# A minibinder against a bacterial PilZ domain-containing protein

Target sequence: MKFPVTATREHQGKTLSIDCDQETLSLFDATGQRLCILTWGTLIEHMLSVDEDARFAHSRVHPRAPLAIKVHCTTTDGKHFDSLTGGIGGGGLFIESSAPLAPGTDLKIEFALPDRPSQKFETRAKVAWTRSKPERYLLFPGMGIQFTDIDPEAQARLIDLVASLNRTRATA

Starting binder sequence: SLEKVMRKFVSEMDPEHFPEAERKYKEALEKMKNASDAEEYRISMEFVQELIAIQPDKPIELILKFQQ

The target is a bacterial PilZ domain-containing protein. Its binding site combines a helical face, bearing Trp40, Leu43, Ile44, Met47 and Leu48, with strands bearing Met1, Phe3, Val5, Leu16, Ile18, Leu25 and Leu38. A neighbouring loop carries Cys20 and Asp21. The 68-residue binder meets this largely hydrophobic surface with helices 1, 3 and 4 and its C-terminal tail.

Every structure and effect described here comes from computation, not experiment. Each variant is compared with the parent sequence, meaning the best design up to that point.

## The target's helix, the Asp21 loop and the binder's tail

The first variant, p.Leu2Tyr + p.Arg42Gln, is predicted to weaken binding greatly. In the parent sequence, binder Leu2 rests on target Ile44, while binder Arg42 forms a salt bridge and a backbone hydrogen bond with target Asp21. Neutral glutamine cannot make that salt bridge, and tyrosine is bulkier than leucine. Either could matter, but the variant has no reliable modelled complex to examine.

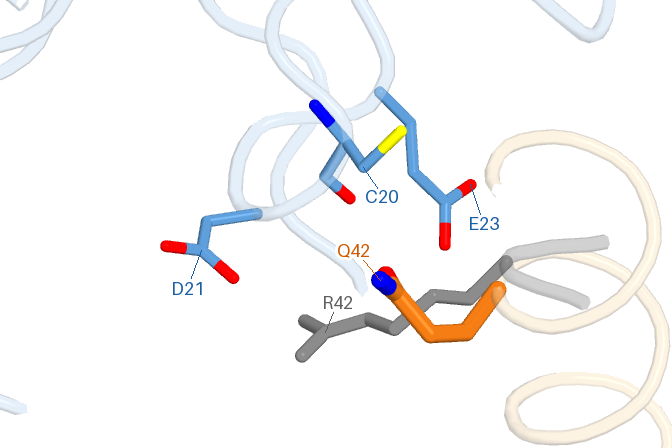
Binder p.Arg42Gln is overlaid on the earlier pose near target Cys20, Asp21 and Glu23, with the old side chain gray, the new one orange and target residues blue. Each close-up shows one of several predicted models, with close polar atoms joined by dashes; a bond that most other predictions lack is treated as absent in the text.

With p.Tyr41Val + p.Ile63Val + p.Leu64Phe + p.Gln68Tyr, predicted affinity falls sharply. The valines shrink binder Tyr41, which covers target Trp40 and Gly41, and binder Ile63, which touches target Leu16 and Leu43. Phenylalanine enlarges binder Leu64 beside target Val5 and His11, whereas binder Gln68 has no stable contact to lose. No dependable pose emerges, so the cause stays open.

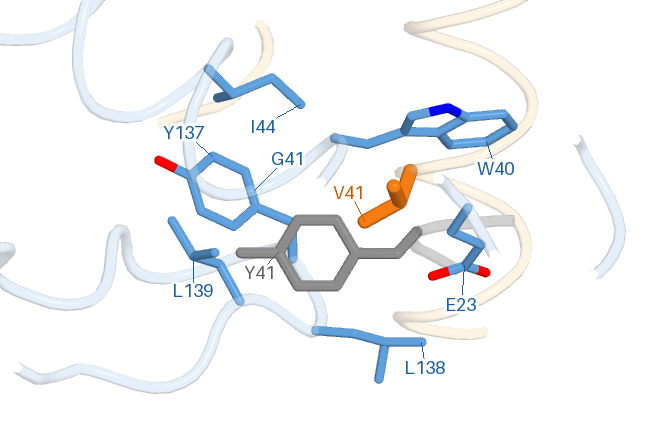
Binder p.Tyr41Val is shown near target Trp40, Gly41 and Ile44.

Predicted affinity increases with p.Gln67Met. In the binder's tail, Gln67 touches only target Leu38; methionine also reaches Leu16, Leu25 and Ser26. A flexible, nonpolar chain probably suits this leucine-rich patch better than an amide does. The pose shifts, bringing binder Gln49 onto target Ile18 while binder Met45 and Glu46 give up some packing. This variant becomes the parent sequence.

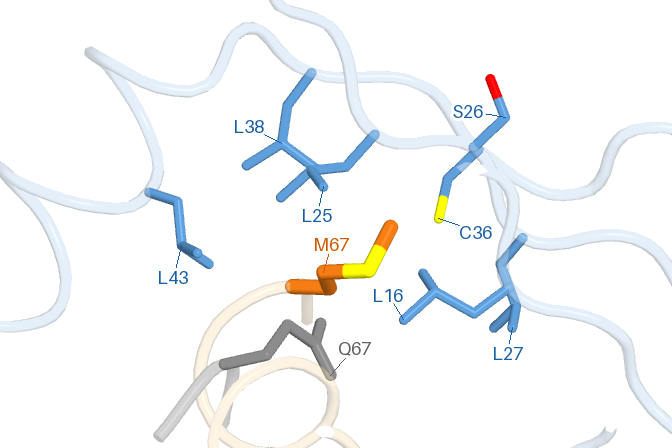
Binder p.Gln67Met is shown among target Leu16, Leu25, Ser26 and Leu38.

## Binder helices 1 and 3

The combination p.Lys4Arg + p.Lys8Met + p.Met45Leu + p.Glu61Ala is predicted to strengthen binding. Binder Arg4 keeps the contact with target Leu48 and adds a salt bridge to target Asp53. Binder Met8 offers target Met47 an uncharged partner, and binder Leu45 occupies methionine's place against target Ile18, Cys20, Glu23 and Trp40. Binder position 61 only grazes target Thr8, before and after.

As the pose adjusts, binder Val5, Glu46 and Ile63 gain target Trp40, Cys20 and Leu25, respectively. No single substitution can be credited, and all four are carried forward.

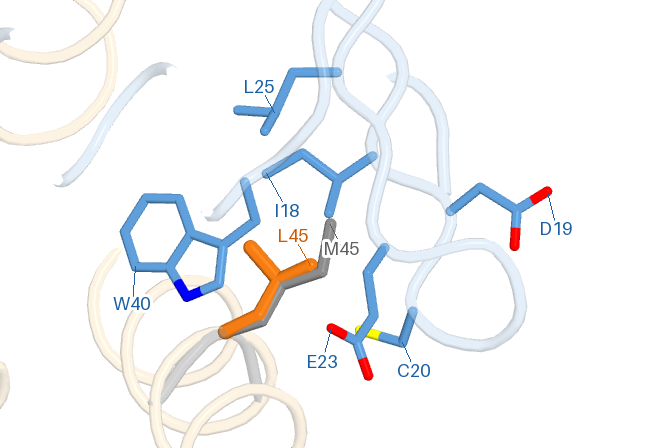
Binder p.Met45Leu is shown near target Ile18, Cys20 and Trp40, with the old binder overlaid on the new pose.

Next, p.Tyr41Arg leaves predicted affinity essentially unchanged. Binder Arg41 keeps the backbone hydrogen bond to target Trp40 and gains a salt bridge with target Glu23, but loses tyrosine's packing against Trp40, Gly41 and Ile44. The new charge pair seems only to repay the lost surface, and tyrosine stays.

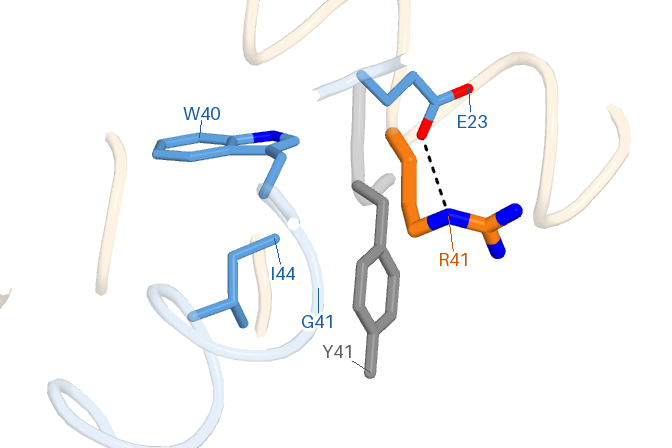
Binder p.Tyr41Arg is shown beside target Glu23, Trp40, Gly41 and Ile44.

The substitution p.Ala53Ile raises predicted affinity and enters the parent sequence. Binder Ala53 makes no consistent contact, whereas the longer isoleucine reaches target Met1. The pose also moves, placing binder Ile60 against target Val5, so the benefit may come from the added hydrophobic contact, the repositioning or both.

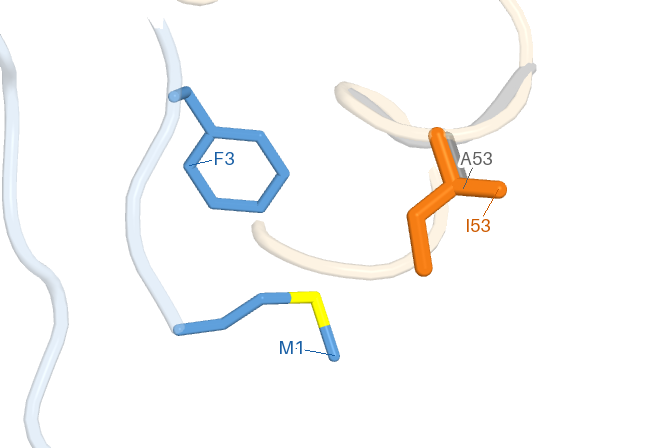
Binder p.Ala53Ile is shown near target Met1 and Phe3, with the old binder overlaid on the new pose.

Binding is predicted to strengthen with p.Arg42Lys + p.Ile52Thr, and both are retained. Binder Lys42 preserves the salt bridge to target Asp21, and binder Thr52, branched like isoleucine but smaller and more polar, still lies against target Phe3. These unchanged partners do little to explain the gain, although a shift in pose brings binder Gln49 onto target Cys20.

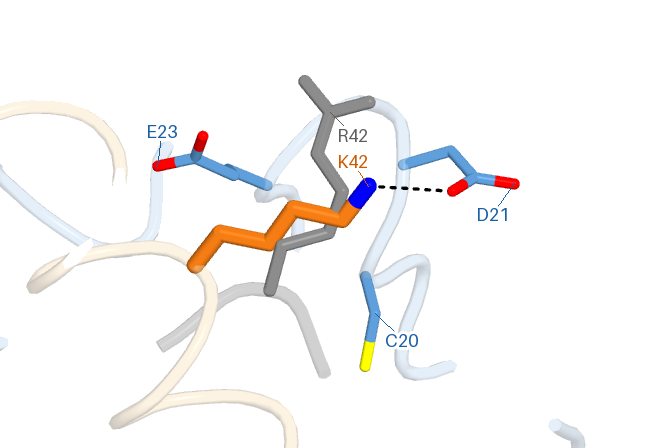
Binder p.Arg42Lys is shown beside target Cys20, Asp21 and Glu23.

## Around target Met47 and the N-terminal strand

For p.Met8Ala + p.Ile60Phe, predicted affinity decreases steeply. Binder Ala8 scarcely reaches target Met47, which methionine covers. Binder Phe60 keeps isoleucine's partners, target Phe3, Val5 and Leu16, and adds Pro4 in a shifted pose. Lost packing at one position or an awkward ring at the other could be responsible; an extra contact does not guarantee a better fit.

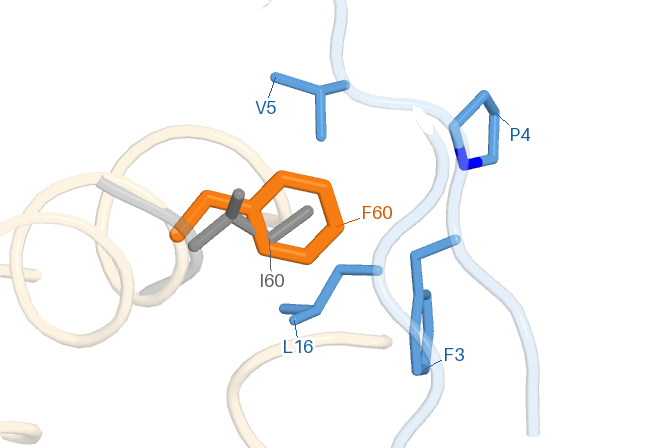
Binder p.Ile60Phe is shown against target Phe3, Pro4, Val5 and Leu16, with the old binder overlaid on the new pose.

The variant p.Val5Ile + p.Met8Asn + p.Ala61Glu + p.Ile63Tyr is predicted to bind far more weakly. Its placement is uncertain, so only the old contacts offer clues. Binder Val5 sits against the target's helix, binder Met8 covers target Met47, and binder Ala61 skims target Thr8. Polar asparagine may suit Met47 poorly, and tyrosine may crowd the space binder Ile63 fills among target Leu16, Leu25 and Leu43.

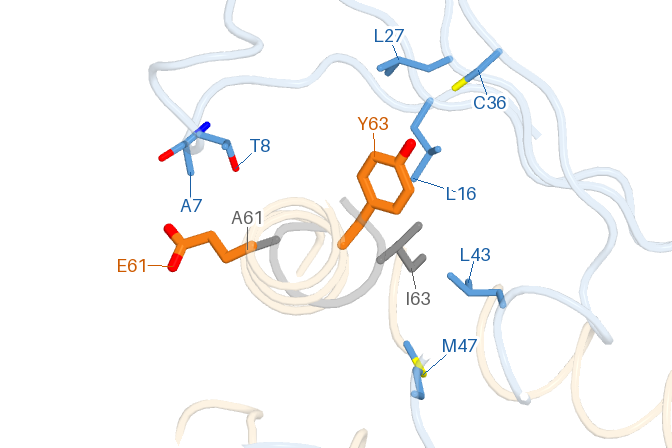
Binder p.Ile63Tyr + p.Ala61Glu is overlaid on the earlier pose near target Thr8, Leu16 and Leu43.

On its own, p.Val5Ile makes no appreciable difference to predicted affinity. Binder Ile5 touches the same target residues as valine, Trp40, Ile44, Met47 and Leu48, while binder Met8 and Leu62 lose Met47. The extra carbon is tolerated, so it is unlikely to explain the preceding result by itself. Valine remains.

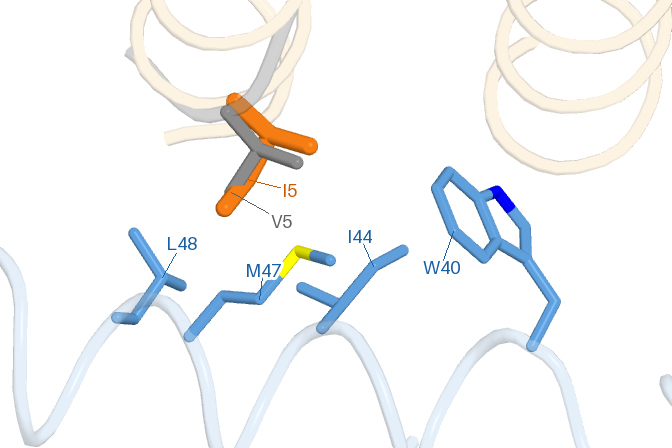
Binder p.Val5Ile is shown against target Trp40, Ile44, Met47 and Leu48, with the old binder overlaid on the new pose.

With p.Glu40Asn + p.Ile60Tyr comes a large decrease in predicted affinity. Binder Asn40 loses the packing and salt bridge that glutamate makes with target Arg136. In a shifted pose, binder Tyr60 keeps target Phe3, Val5 and Leu16 and adds a hydrogen bond to the backbone of target Thr6. Both variants with a ring at position 60 fare badly, suggesting a shape mismatch, but each also loses a contact through its other substitution.

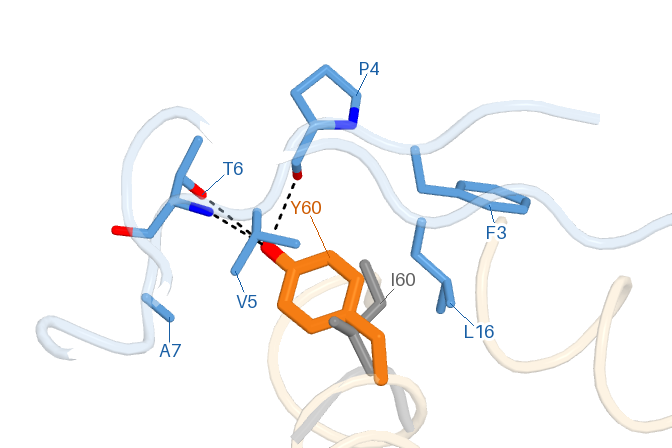
Binder p.Ile60Tyr is shown near target Phe3, Val5, Thr6 and Leu16, with the old binder overlaid on the new pose.

## Between target Trp40 and the strands

Introducing p.Leu45Pro is predicted to weaken binding severely. Binder Leu45 lies within helix 3, against target Ile18, Cys20, Glu23 and Trp40. Proline lacks both leucine's reach and the backbone NH that sustains a helix, so it probably disturbs packing and fold together. No convincing complex is obtained.

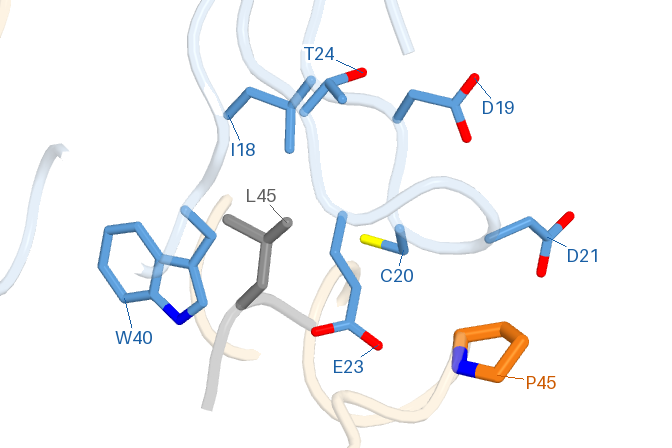
Binder p.Leu45Pro is overlaid on the earlier pose near target Ile18, Cys20, Glu23 and Trp40.

Predicted affinity holds roughly steady with p.Ile63Leu. Binder Leu63 keeps target Leu16 and Leu25 but releases Leu43, which binder Met67 picks up. Binder Val5, Leu62 and Met67 lose contact with target Ile44, Met47 and Ser26, respectively. The patch appears to accept either isomer, and isoleucine is kept.

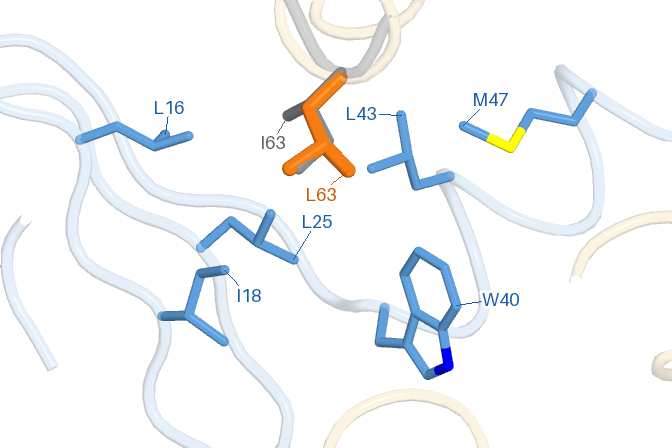
Binder p.Ile63Leu is shown among target Leu16, Leu25 and Leu43, with the old binder overlaid on the new pose.

Under p.Gln49Arg, predicted affinity decreases. Binder position 49 touches target Met1, Phe3 and Cys20 with either side chain, so the contacts give no explanation. One possibility is that arginine brings a charge into nonpolar surroundings without gaining an acidic partner.

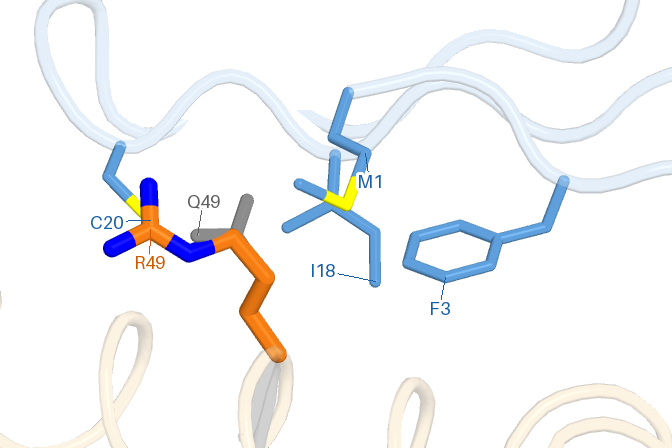
Binder p.Gln49Arg is shown near target Met1, Phe3 and Cys20, with the old binder overlaid on the new pose.

The set p.Met32Gly + p.Lys33Ser + p.Leu45Ile + p.Gln49Phe lowers predicted affinity drastically. Binder Met32 and Lys33, in helix 2, have no lasting target contacts, but glycine could loosen that helix. Isoleucine moves the branch point of binder residue 45 beside target Trp40, and phenylalanine adds bulk near target Met1 and Phe3. Without a trustworthy pose, these effects cannot be separated.

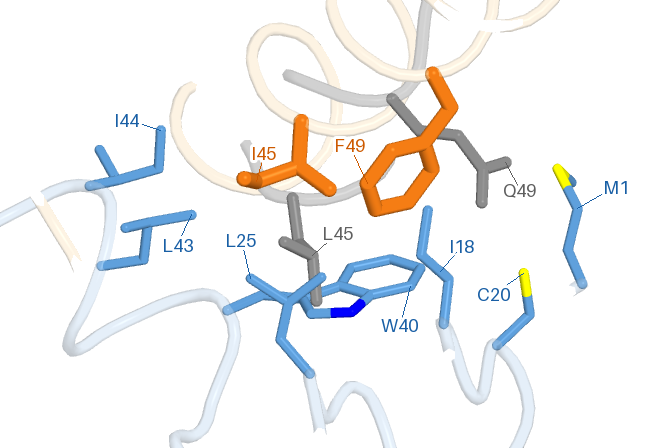
Binder p.Leu45Ile + p.Gln49Phe is shown near target Met1, Ile18, Cys20 and Trp40.

The variant p.Tyr25Arg + p.Leu45Trp + p.Asp57Ile + p.Leu64Ala is predicted to weaken binding markedly. Binder Tyr25 has no regular target partner, and binder Asp57 only brushes target Ala7. The likelier causes are tryptophan overfilling the space around binder Leu45 and alanine removing binder Leu64's packing on target Val5, Thr8, His11 and Leu27. The modelled complex is too uncertain to confirm either.

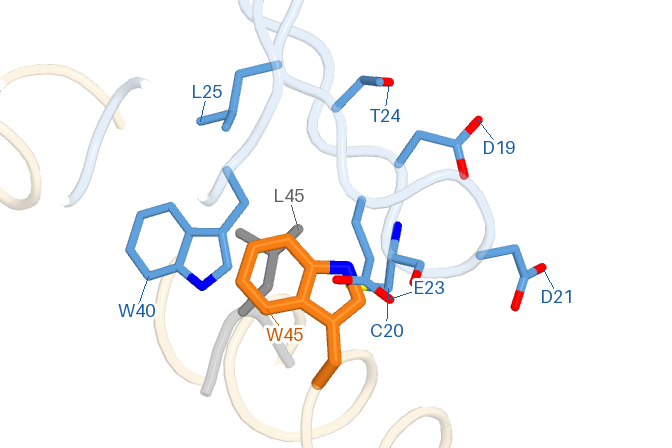
Binder p.Leu45Trp is overlaid on the earlier pose near target Cys20, Glu23, Leu25 and Trp40.

The reversion p.Ile53Ala has little effect on predicted affinity. Binder Ile53 now rests on target Met1 and Phe3, whereas alanine just grazes Phe3. Isoleucine stays, but its earlier benefit seems to depend on the surrounding sequence or pose, and its contacts look dispensable here.

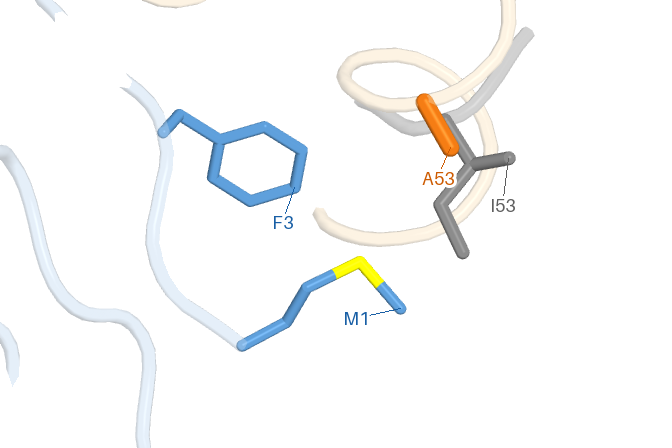
Binder p.Ile53Ala is shown beside target Met1 and Phe3.

With p.Glu3Ile + p.Phe9Ser + p.Lys33Tyr + p.Leu45Trp, predicted affinity drops a long way. Binder Glu3 and Lys33 make no persistent target contact. Serine removes the ring that binder Phe9 lays against target Trp40 and Met47, while tryptophan may again crowd binder position 45. Neither is isolated, and no reliable binding arrangement is found.

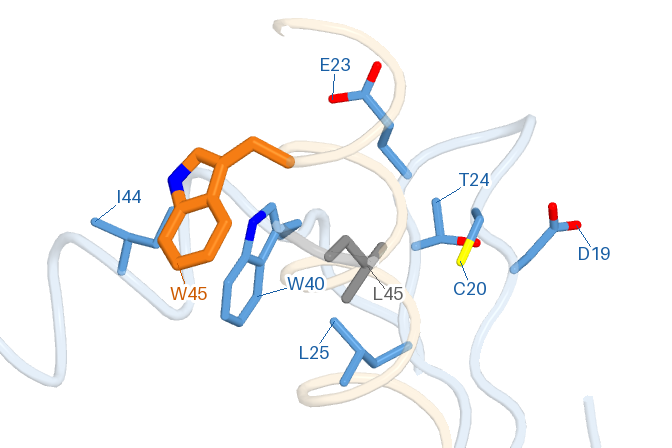
Binder p.Leu45Trp is overlaid on the earlier pose near target Cys20, Glu23, Trp40 and Ile44.

## The whole interface

The best design carries p.Lys4Arg + p.Lys8Met + p.Arg42Lys + p.Met45Leu + p.Ile52Thr + p.Ala53Ile + p.Glu61Ala + p.Gln67Met. Its interface is modelled with confidence, and its predicted affinity is far above that of the starting binder.

Final binder sequence: SLERVMRMFVSEMDPEHFPEAERKYKEALEKMKNASDAEEYKISLEFVQELTIIQPDKPIALILKFMQ

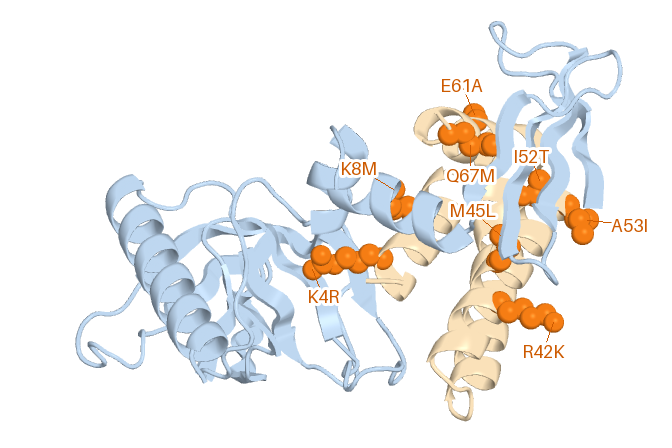
The final complex is shown with the target pale blue, the binder pale orange and side chains that differ from the start as orange spheres.

The predictions favor hydrophobic coverage of both parts of the site. Binder Val5, Met8, Phe9, Tyr41 and Val48 cover the target's helix around Trp40, Ile44 and Met47. Medium-sized aliphatic residues at binder positions 45, 60, 63 and 64 meet the strands, and methionine at 67 extends over target Leu25 and Leu38, the clearest gain from a single substitution.

Around this core, the favored design keeps a positive residue at binder position 42 for target Asp21, glutamate at 40 for target Arg136, Ser44 hydrogen-bonded to target Trp40, and neutral Gln49. Binder positions 5, 41, 53 and 63 each tolerate the alternative tested alone.

The predictions argue most directly against proline at binder position 45 and arginine at 49. More tentatively, because the evidence comes from combined substitutions, they disfavor aromatic rings at 45, 60 and 63, and small or polar replacements for binder Met8, Phe9 and Leu64.